Substitutions in an antibody Fv against an Actinomyces polyketide cyclase

Target, an Actinomyces polyketide cyclase or possibly one domain of it: MWSTECERTADLPVEVLWETWIKVLSGEIELPQGDRYEPREPVGPGASITMTPAGQDSVEITVTRWEPPHVQADRVSYGGVELTFTHSFMPTQTQGKSVVVTRLDVDGPGADDAGPAIGPRIAEDFPQAIDSLIEAARVDM

Starting Fv: VH: EVQLEESGGGLVTPGGSLRLSCAASGYTSSAILQSWVRQTPEKRLEWVAFIWFRSILISYPDTVKGRFTISRDDAKNTLYLQMSSLQSEDTAMYYCTRESNDNTRYWGRGTTLTVSS VL: QAVVTQESALTTSPGETVTLTCRSSTGAVTEAQWANWVQEKPDHLFTGLIGATSNRYAGVPVRFSGSLIGGKAALTITGAQTEDEAIYFCALQTISYMVFGGGTKLTVL

Predicted starting complex, target first:
């Protein structure tokens, strides 16, 4: 098993961040230079979503965790390993401030080799993706 | 059904260069892994290049590393193999392959490269 | 790099169960070597059958199954048919490489 994550704090309530993230996952909004999402069924546990990275072909992902308003995870397979992306929105000790985390886990046979080989490149986008989400959430407020 | 069509093969002298193309059509899900595989005159299969989704990892065996370059043009849905410093050992039928996370794996019909004086 | 070894030829009959194997020179094949099986029929027709050891690709007949047996990757054809006469290649794969075996010619008489 191999994993990595990126964390940001935001001057926004969890509920605002979550609602904005759900708009992204439902395809209602697209973040600048972000992934485009087209659900094939209502978003929730087990749902299939077509995800299209900017300027690239699409891939099918599956929702694996759905814990509103705090956690959403989805999964895609790469050969014999599975990549799980977890998006977390948690309150802080300061009212009106939240922690946003995007995490990648690589699991399955051979993950100890595959994770270091591909994970850092995938995670390069996490800081920008989180920052874009926070900015979009601020506009929604 | 997905169809893969390789092109660009031909006769090349040693030391020459050539680019192969693989056009994909009929798919409903994008590739997680795209590859070039060759079959030698002795009927052996050899992997020659990998490119994973988002180009997050590109890999080559030592036999072609530094001479071959895999790339893709997502707008044209085309996979490329740029080959240079070609030698007689590179003579083969070259296939592109495509694996998608809709649980499919396709192969093209191949294009022939002959490296000869 | 590993050398991947397969039976050069096997003969079976329609309705019989036959198992093809795939051995690595570096030791026992595990699930971490994502064994692949591909079928070659005349006129350079390649069909992917199995990936990641036991995952049957969509559209592949259920009589084909993949497994690990005795430290080898195995392709089992349960109830072989005359149309299964072909050359079968295995490949051992990771995220960064793939190595093919020499292929097994399966004859169905």
């Amino acid at each position: 098993m191999w994993s990595t994550e990126c964390e940001r704090t935001a001057d926004l309530p969890v509920e605002v961040l979550w609602e904005t993230w759900i708009k992204v996952l439902s395809g209602e909004i697209e973040l600048p230079q972000g992934d485009r999402y087209e659900p094939r069924e209502p978003v929730g546990p087990g749902a299939s979503i077509t995800m299209t990275p900017a300027g690239q072909d699409s891939v099918e992902i599956t929702v694996t965790r759905w814990e509103p308003p705090h956690v959403q995870a989805d999964r895609v397979s790469y050969g014999g390993v599975e990549l799980t992306f977890t998006h977390s929105f948690m309150p802080t000790q300061t009212q009106g401030k939240s922690v946003v985390v995007t995490r990648l886990d690589v699991d399955g046979p051979g993950a100890d080799d595959a994770g270091p080989a591909i994970g850092p490149r995938i995670a390069e986008d996490f800081p920008q993706a989180i920052d874009s989400l926070i900015e979009a959430a601020r506009v929604d407020m | 059904e997905v169809q893969l069509e390789e092109s660009g093969g031909g006769l090349v002298t040693p030391g020459g260069s050539l680019r192969l193309s693989c056009a994909a059509s009929g798919y409903t899900s994008s590739a997680i892994l795209q590859s070039w595989v060759r079959q030698t005159p002795e009927k052996r299969l050899e992997w020659v290049a990998f490119i994973w989704f988002r180009s997050i990892l590109i890999s080559y065996p030592d036999t072609v590393k530094g001479r071959f370059t895999i790339s893709r043009d997502d707008a044209k849905n085309t996979l490329y193999l740029q080959m240079s410093s070609l030698q007689s050992e590179d003579t083969a039928m070259y296939y592109c392959t495509r694996e998608s996370n809709d649980n499919t794996r396709y192969w093209g019909r191949g294009t022939t490269l002959t490296v000869s004086s | 790099q590993a050398v991947v070894t397969q039976e050069s030829a096997l003969t079976t009959s329609p309705g019989e169960t036959v198992t093809l194997t795939c051995r690595s020179s570096t030791g026992a094949v595990t699930e971490a070597q994502w064994a692949n099986w591909v079928q070659e029929k005349p006129d350079h027709l390649f069909t992917g059958l199995i990936g990641a050891t036991s995952n049957r690709y969509a559209g592949v007949p259920v009589r084909f199954s993949g497994s690990l047996i005795g430290g080898k990757a195995a392709l089992t054809i349960t109830g072989a048919q005359t149309e299964d006469e072909a050359i079968y290649f295995c490949a051992l794969q990771t995220i960064s490489y793939m190595v093919f075996g020499g292929g097994t010619k399966l004859t169905v008489l």

The site spans target strands bearing V59, E60, V76 and Y78, loops around D57, G79 and P109, and a helical surface with A114, I118, R121 and I122. Antibody residues are marked HC (heavy chain) or LC (light chain), and unmarked residues belong to the target. Numbering runs sequentially along each chain rather than by an antibody scheme.

Every structure and binding effect here is computed, not measured. Each mutant is built on and compared with the parent, the best design so far.

1. The first mutant combines W to M at HC position 52, F to N at HC 53 and W to K at LC 34. In the parent, HC W52 rests on Y78 and HC F53 on P53, V59 and Y78, while LC W34 covers G79, G80 and V81 and hydrogen bonds to the P109 backbone. Against the target, these substitutions make for a far worse predicted binder. No reliable pose emerges. Losing three aromatic rings probably removes too much packing surface, though their separate effects are unknown.

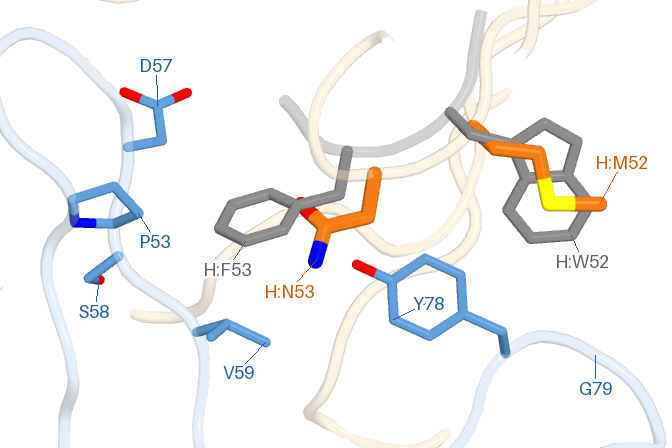
HC W to M at 52 and F to N at 53, overlaid on the parent's pose near V59, Y78 and G79, with old side chains gray, new ones orange and target residues blue. Throughout, dashed lines are the polar contacts of just the one model drawn; some don't hold up in repeat predictions, and the text doesn't count them.

2. Next comes S to W at HC position 55, in CDR-H2, where the serine only grazes R121. With this substitution, predicted binding goes down. The tryptophan merely brushes Q56 and R121. HC W52 gains G79, but HC I32 loses V59 and HC I56 loses R121, so the bulk seems to unsettle neighbors while adding little packing itself.

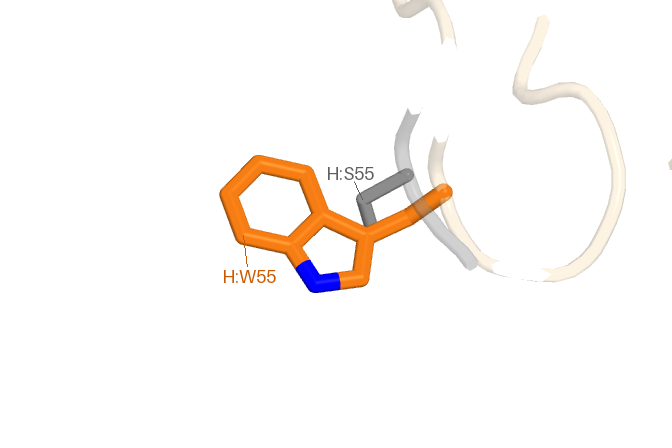
HC S to W at 55, with no target residue near enough to draw.

3. This mutant has I to V at LC position 95, a CDR-L3 residue lying against A114 and I118. Predicted affinity declines from the parent's. Valine keeps A114 but misses I118, and LC W34 loses V81, although HC W52 gains G79. Being one carbon shorter probably leaves the helical patch underfilled.

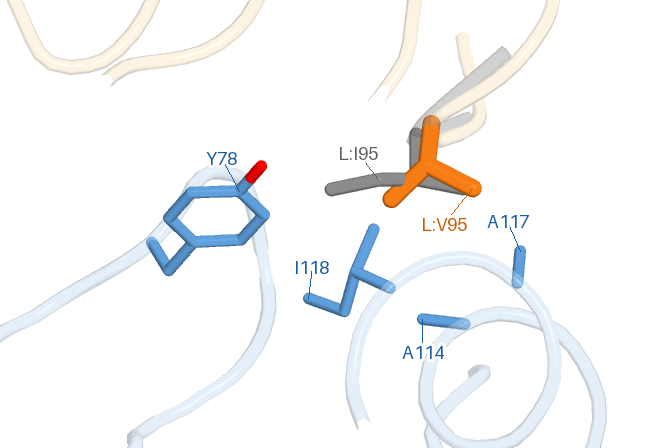
LC I to V at 95, beside Y78, A114, A117 and I118.

4. Here F to H at HC position 53 accompanies N to F at HC 101, in CDR-H3. HC F53 touches P53, V59 and Y78, while HC N101 leans on E60 and hydrogen bonds to its backbone. The pair makes for a better predicted binder and becomes the parent. HC H53 keeps only Y78, but HC F101 spreads over V59, V76 and Y78, and HC D74 no longer sits near the like-charged D57. Covering nonpolar strand residues with a ring may outweigh the lost hydrogen bond, though neither substitution is tested alone.

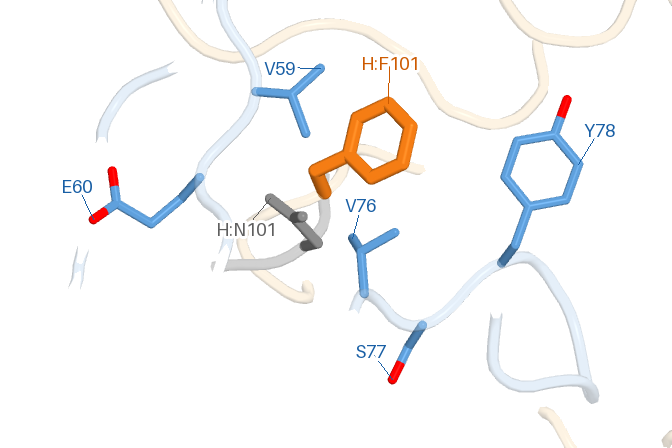
HC N to F at 101, beside V59, E60, V76 and Y78.

5. LC position 95, still touching A114 and I118, now goes from I to L. If you make this substitution, modelled binding drops. Leucine reaches both residues, yet HC L57 loses I118. Since the two isomers are similar in size, the position of the branch probably matters to how this cluster fits together.

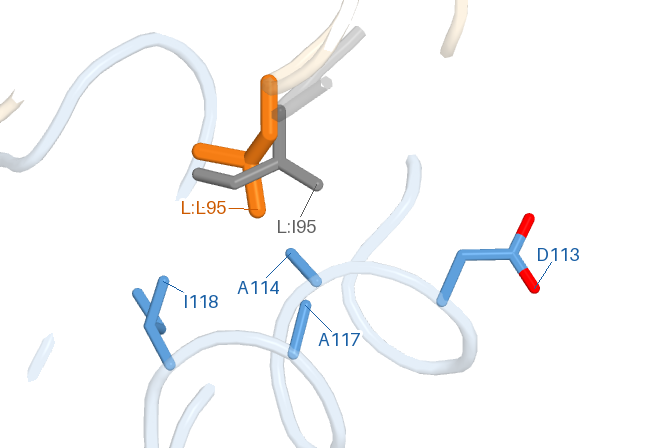
LC I to L at 95, near A114, A117 and I118.

6. The same isoleucine on A114 and I118 is changed again, I to A at LC position 95. Predicted affinity falls far below the parent's. Alanine touches only A114. Together with valine and leucine, this suggests that the helical patch needs both isoleucine's reach and its shape.

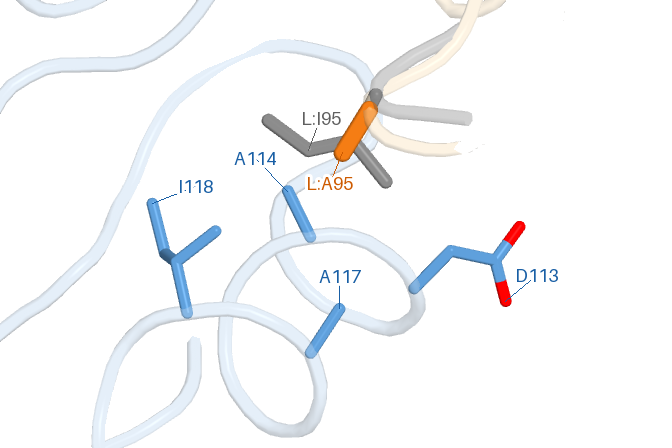
LC I to A at 95, near A114, A117 and I118.

7. This mutant joins S to F at HC position 29, F to N at HC 101 and W to M at LC 34. HC S29 hardly meets S58, HC F101 covers V59, V76 and Y78, and LC W34 lies on G80 and V81 while bonding to the P109 backbone. The combination makes for a much worse predicted binder. Its pose is too uncertain to read. Removing two packed rings is a plausible cause, and methionine also lacks tryptophan's hydrogen bond donor, but no single substitution can be blamed.

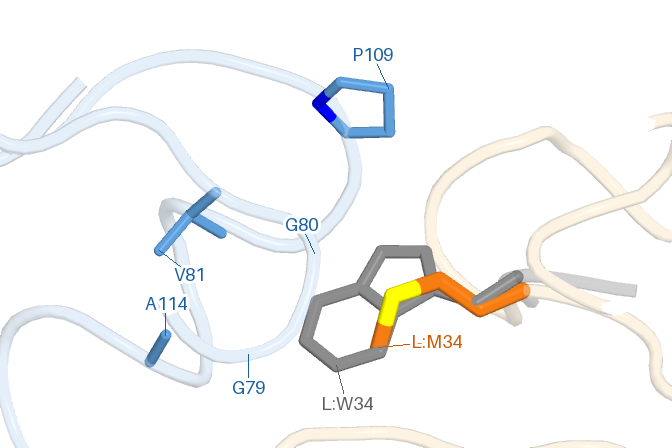
LC W to M at 34, near G79, G80, V81 and P109.

8. Next is R to G at HC position 54, where arginine packs against Q56 and forms a salt bridge with D125. Predicted binding goes up, and this mutant becomes the parent. Glycine scarcely touches Q56 and HC F101 loses Y78, but HC H53 now packs against D57 and hydrogen bonds to its backbone, while HC S30 gains a hydrogen bond to S58. Glycine's small size and flexibility may let CDR-H2 settle closer to this loop, repaying the lost salt bridge.

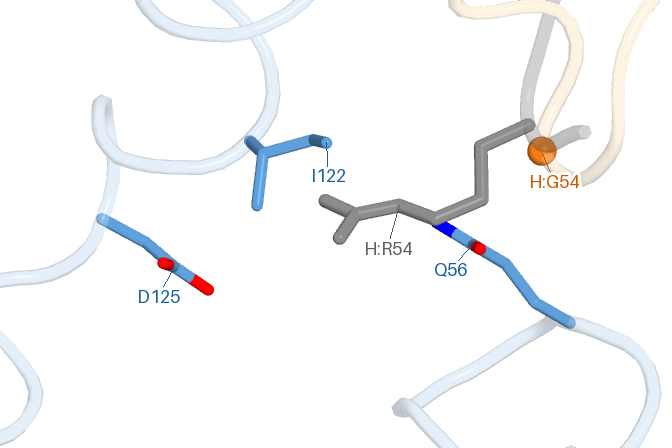
HC R to G at 54, with Q56, I122 and D125.

9. The substitution T to S at HC position 104 alters a CDR-H3 residue with no lasting target contact. Predicted affinity is about the same, so the parent is kept. Serine makes no lasting contact either, and the missing methyl group apparently matters little.

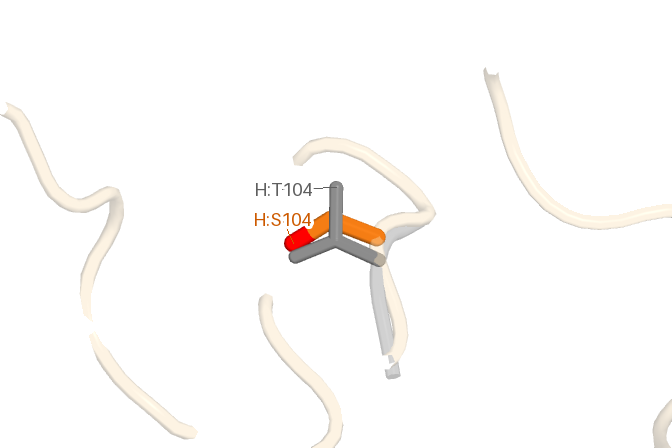
HC T to S at 104, with no target residue near enough to draw.

10. Here H to K at HC position 53 is paired with E to I at LC 31, in CDR-L1. HC H53 packs against D57, V59 and Y78, with hydrogen bonds involving the D57 backbone and Y78, and LC E31 touches P109. These substitutions make for a far worse predicted binder. Lysine keeps the hydrogen bonds but loses the packing, the pose moves, and HC S30 loses a hydrogen bond to S58. LC I31 still touches P109. A flexible chain may replace the flat ring poorly, although the LC substitution could also contribute.

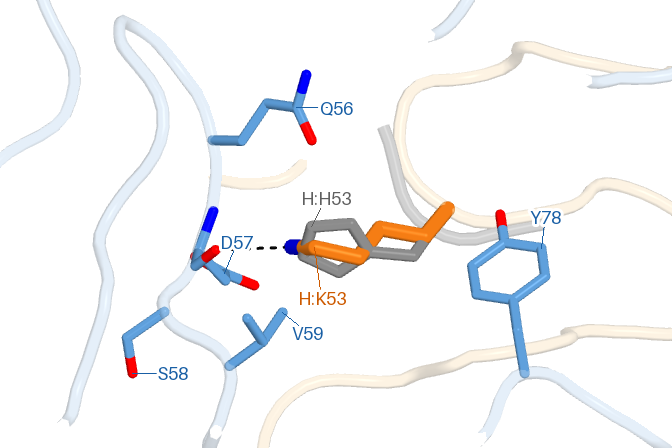
HC H to K at 53, among D57, S58, V59 and Y78.

11. This mutant carries W to L at HC position 52 and L to F at HC 57. HC W52 lies on Y78 and G79, and HC L57 on I118. If you make both substitutions, predicted binding falls sharply. No dependable pose is found. Leucine may cover too little of Y78 and G79, or phenylalanine may crowd I118.

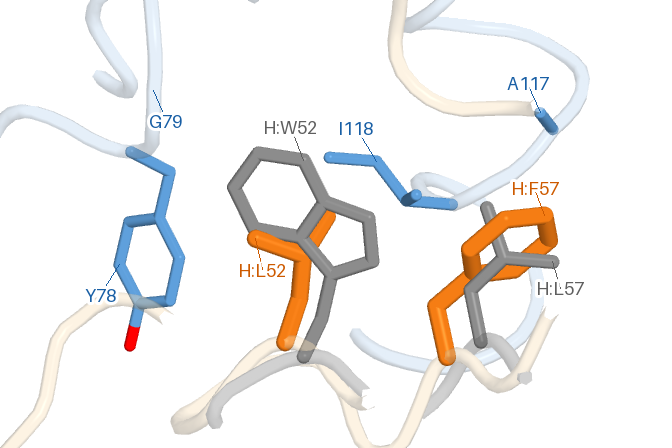
HC W to L at 52 and L to F at 57, near Y78, G79, A117 and I118.

12. Now I to V at HC position 32 comes with F to I at HC 101 and E to D at LC 31. The parent residues touch, respectively, Y78, the V59 and V76 pair, and P109. Predicted affinity shows a large decline from the parent's. All those contacts persist, HC I101 adds E60, and HC H53 loses its backbone hydrogen bond with Y78 while other contacts appear nearby. The contacts do not readily explain so large a drop, though three smaller side chains may fit less snugly.

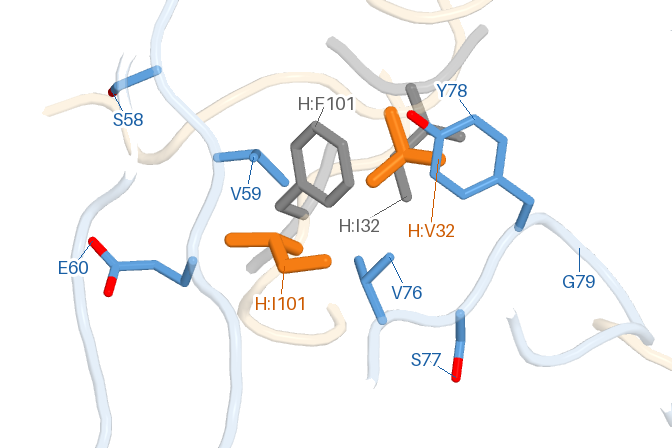
HC I to V at 32 and F to I at 101, near V59, E60, V76 and Y78.

13. The substitution A to Y at LC position 32 replaces a residue that only skims P109 and G110. It makes for a much worse predicted binder. Tyrosine packs against both, but the pose shifts. The ring probably needs more room than this loop allows, so added contact comes at the expense of overall fit.

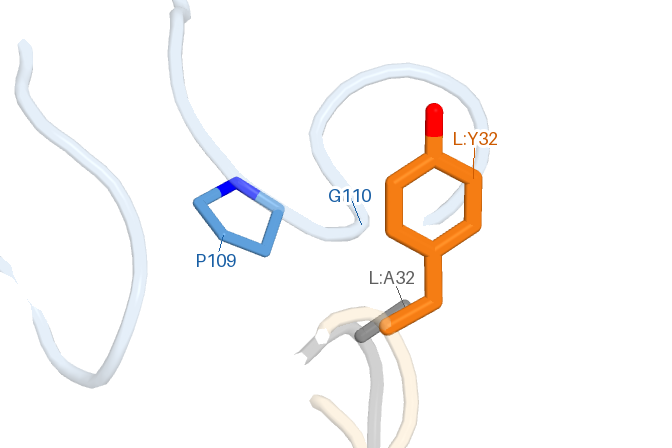
LC A to Y at 32, beside P109 and G110.

14. This mutant has S to Y at HC position 29, I to L at HC 32 and E to D at HC 99. Of the old residues, only HC I32 holds a steady contact, with Y78. With these substitutions, predicted binding goes up, and all three are kept. HC Y29 reaches R40 and E60, HC L32 stays on Y78, and HC D99 makes no steady contact. LC W34 regains G79, while HC H53 lets go of Y78. The tyrosine may usefully extend the interface, but its share of the gain is not isolated.

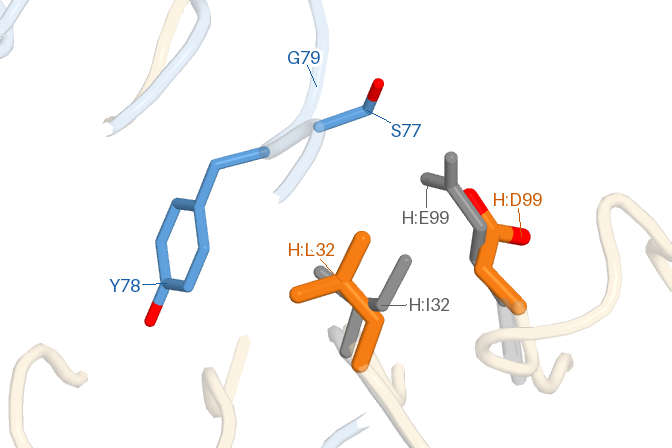
HC I to L at 32 and E to D at 99, near S77, Y78 and G79.

That last mutant is the best overall and is predicted, with a confidently modelled interface, to bind far better than the starting Fv. It carries HC Y29, L32, H53, G54, D99 and F101, with the LC unchanged.

Final Fv: VH: EVQLEESGGGLVTPGGSLRLSCAASGYTYSALLQSWVRQTPEKRLEWVAFIWHGSILISYPDTVKGRFTISRDDAKNTLYLQMSSLQSEDTAMYYCTRDSFDNTRYWGRGTTLTVSS VL: QAVVTQESALTTSPGETVTLTCRSSTGAVTEAQWANWVQEKPDHLFTGLIGATSNRYAGVPVRFSGSLIGGKAALTITGAQTEDEAIYFCALQTISYMVFGGGTKLTVL

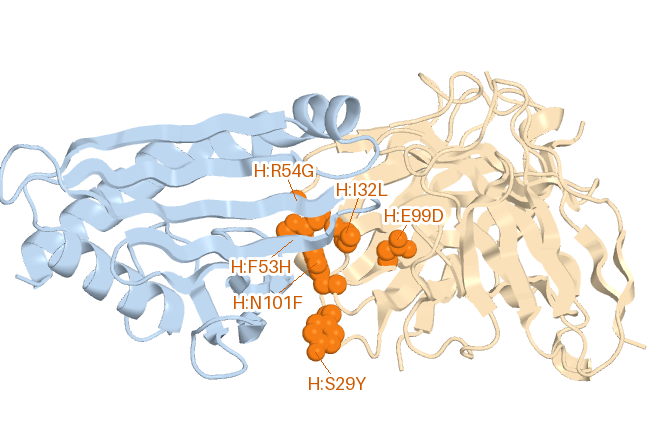
The final complex, with the target pale blue, the Fv pale orange and side chains that differ from the start shown as orange spheres.

Against this target, the predictions favor nonpolar packing around Y78, supplied by HC L32, W52 and I56 and LC I95. The helical patch prefers isoleucine at LC 95 over valine, leucine or alanine, with HC I56 and L57 alongside on I118. The favored designs also place rings on the flanking surfaces: HC F101 on V59 and V76, HC Y29 on R40 and E60, and LC W34 on G79 and G80 with a hydrogen bond to the P109 backbone. The evidence for these rings comes only from combined substitutions.

At D57 and S58, the models favor hydrogen bonds from HC S30 and H53, with glycine rather than arginine at HC 54. They argue against bulky rings at HC 55 or LC 32, and against combinations that strip aromatic residues from HC 52, HC 101 or LC 34.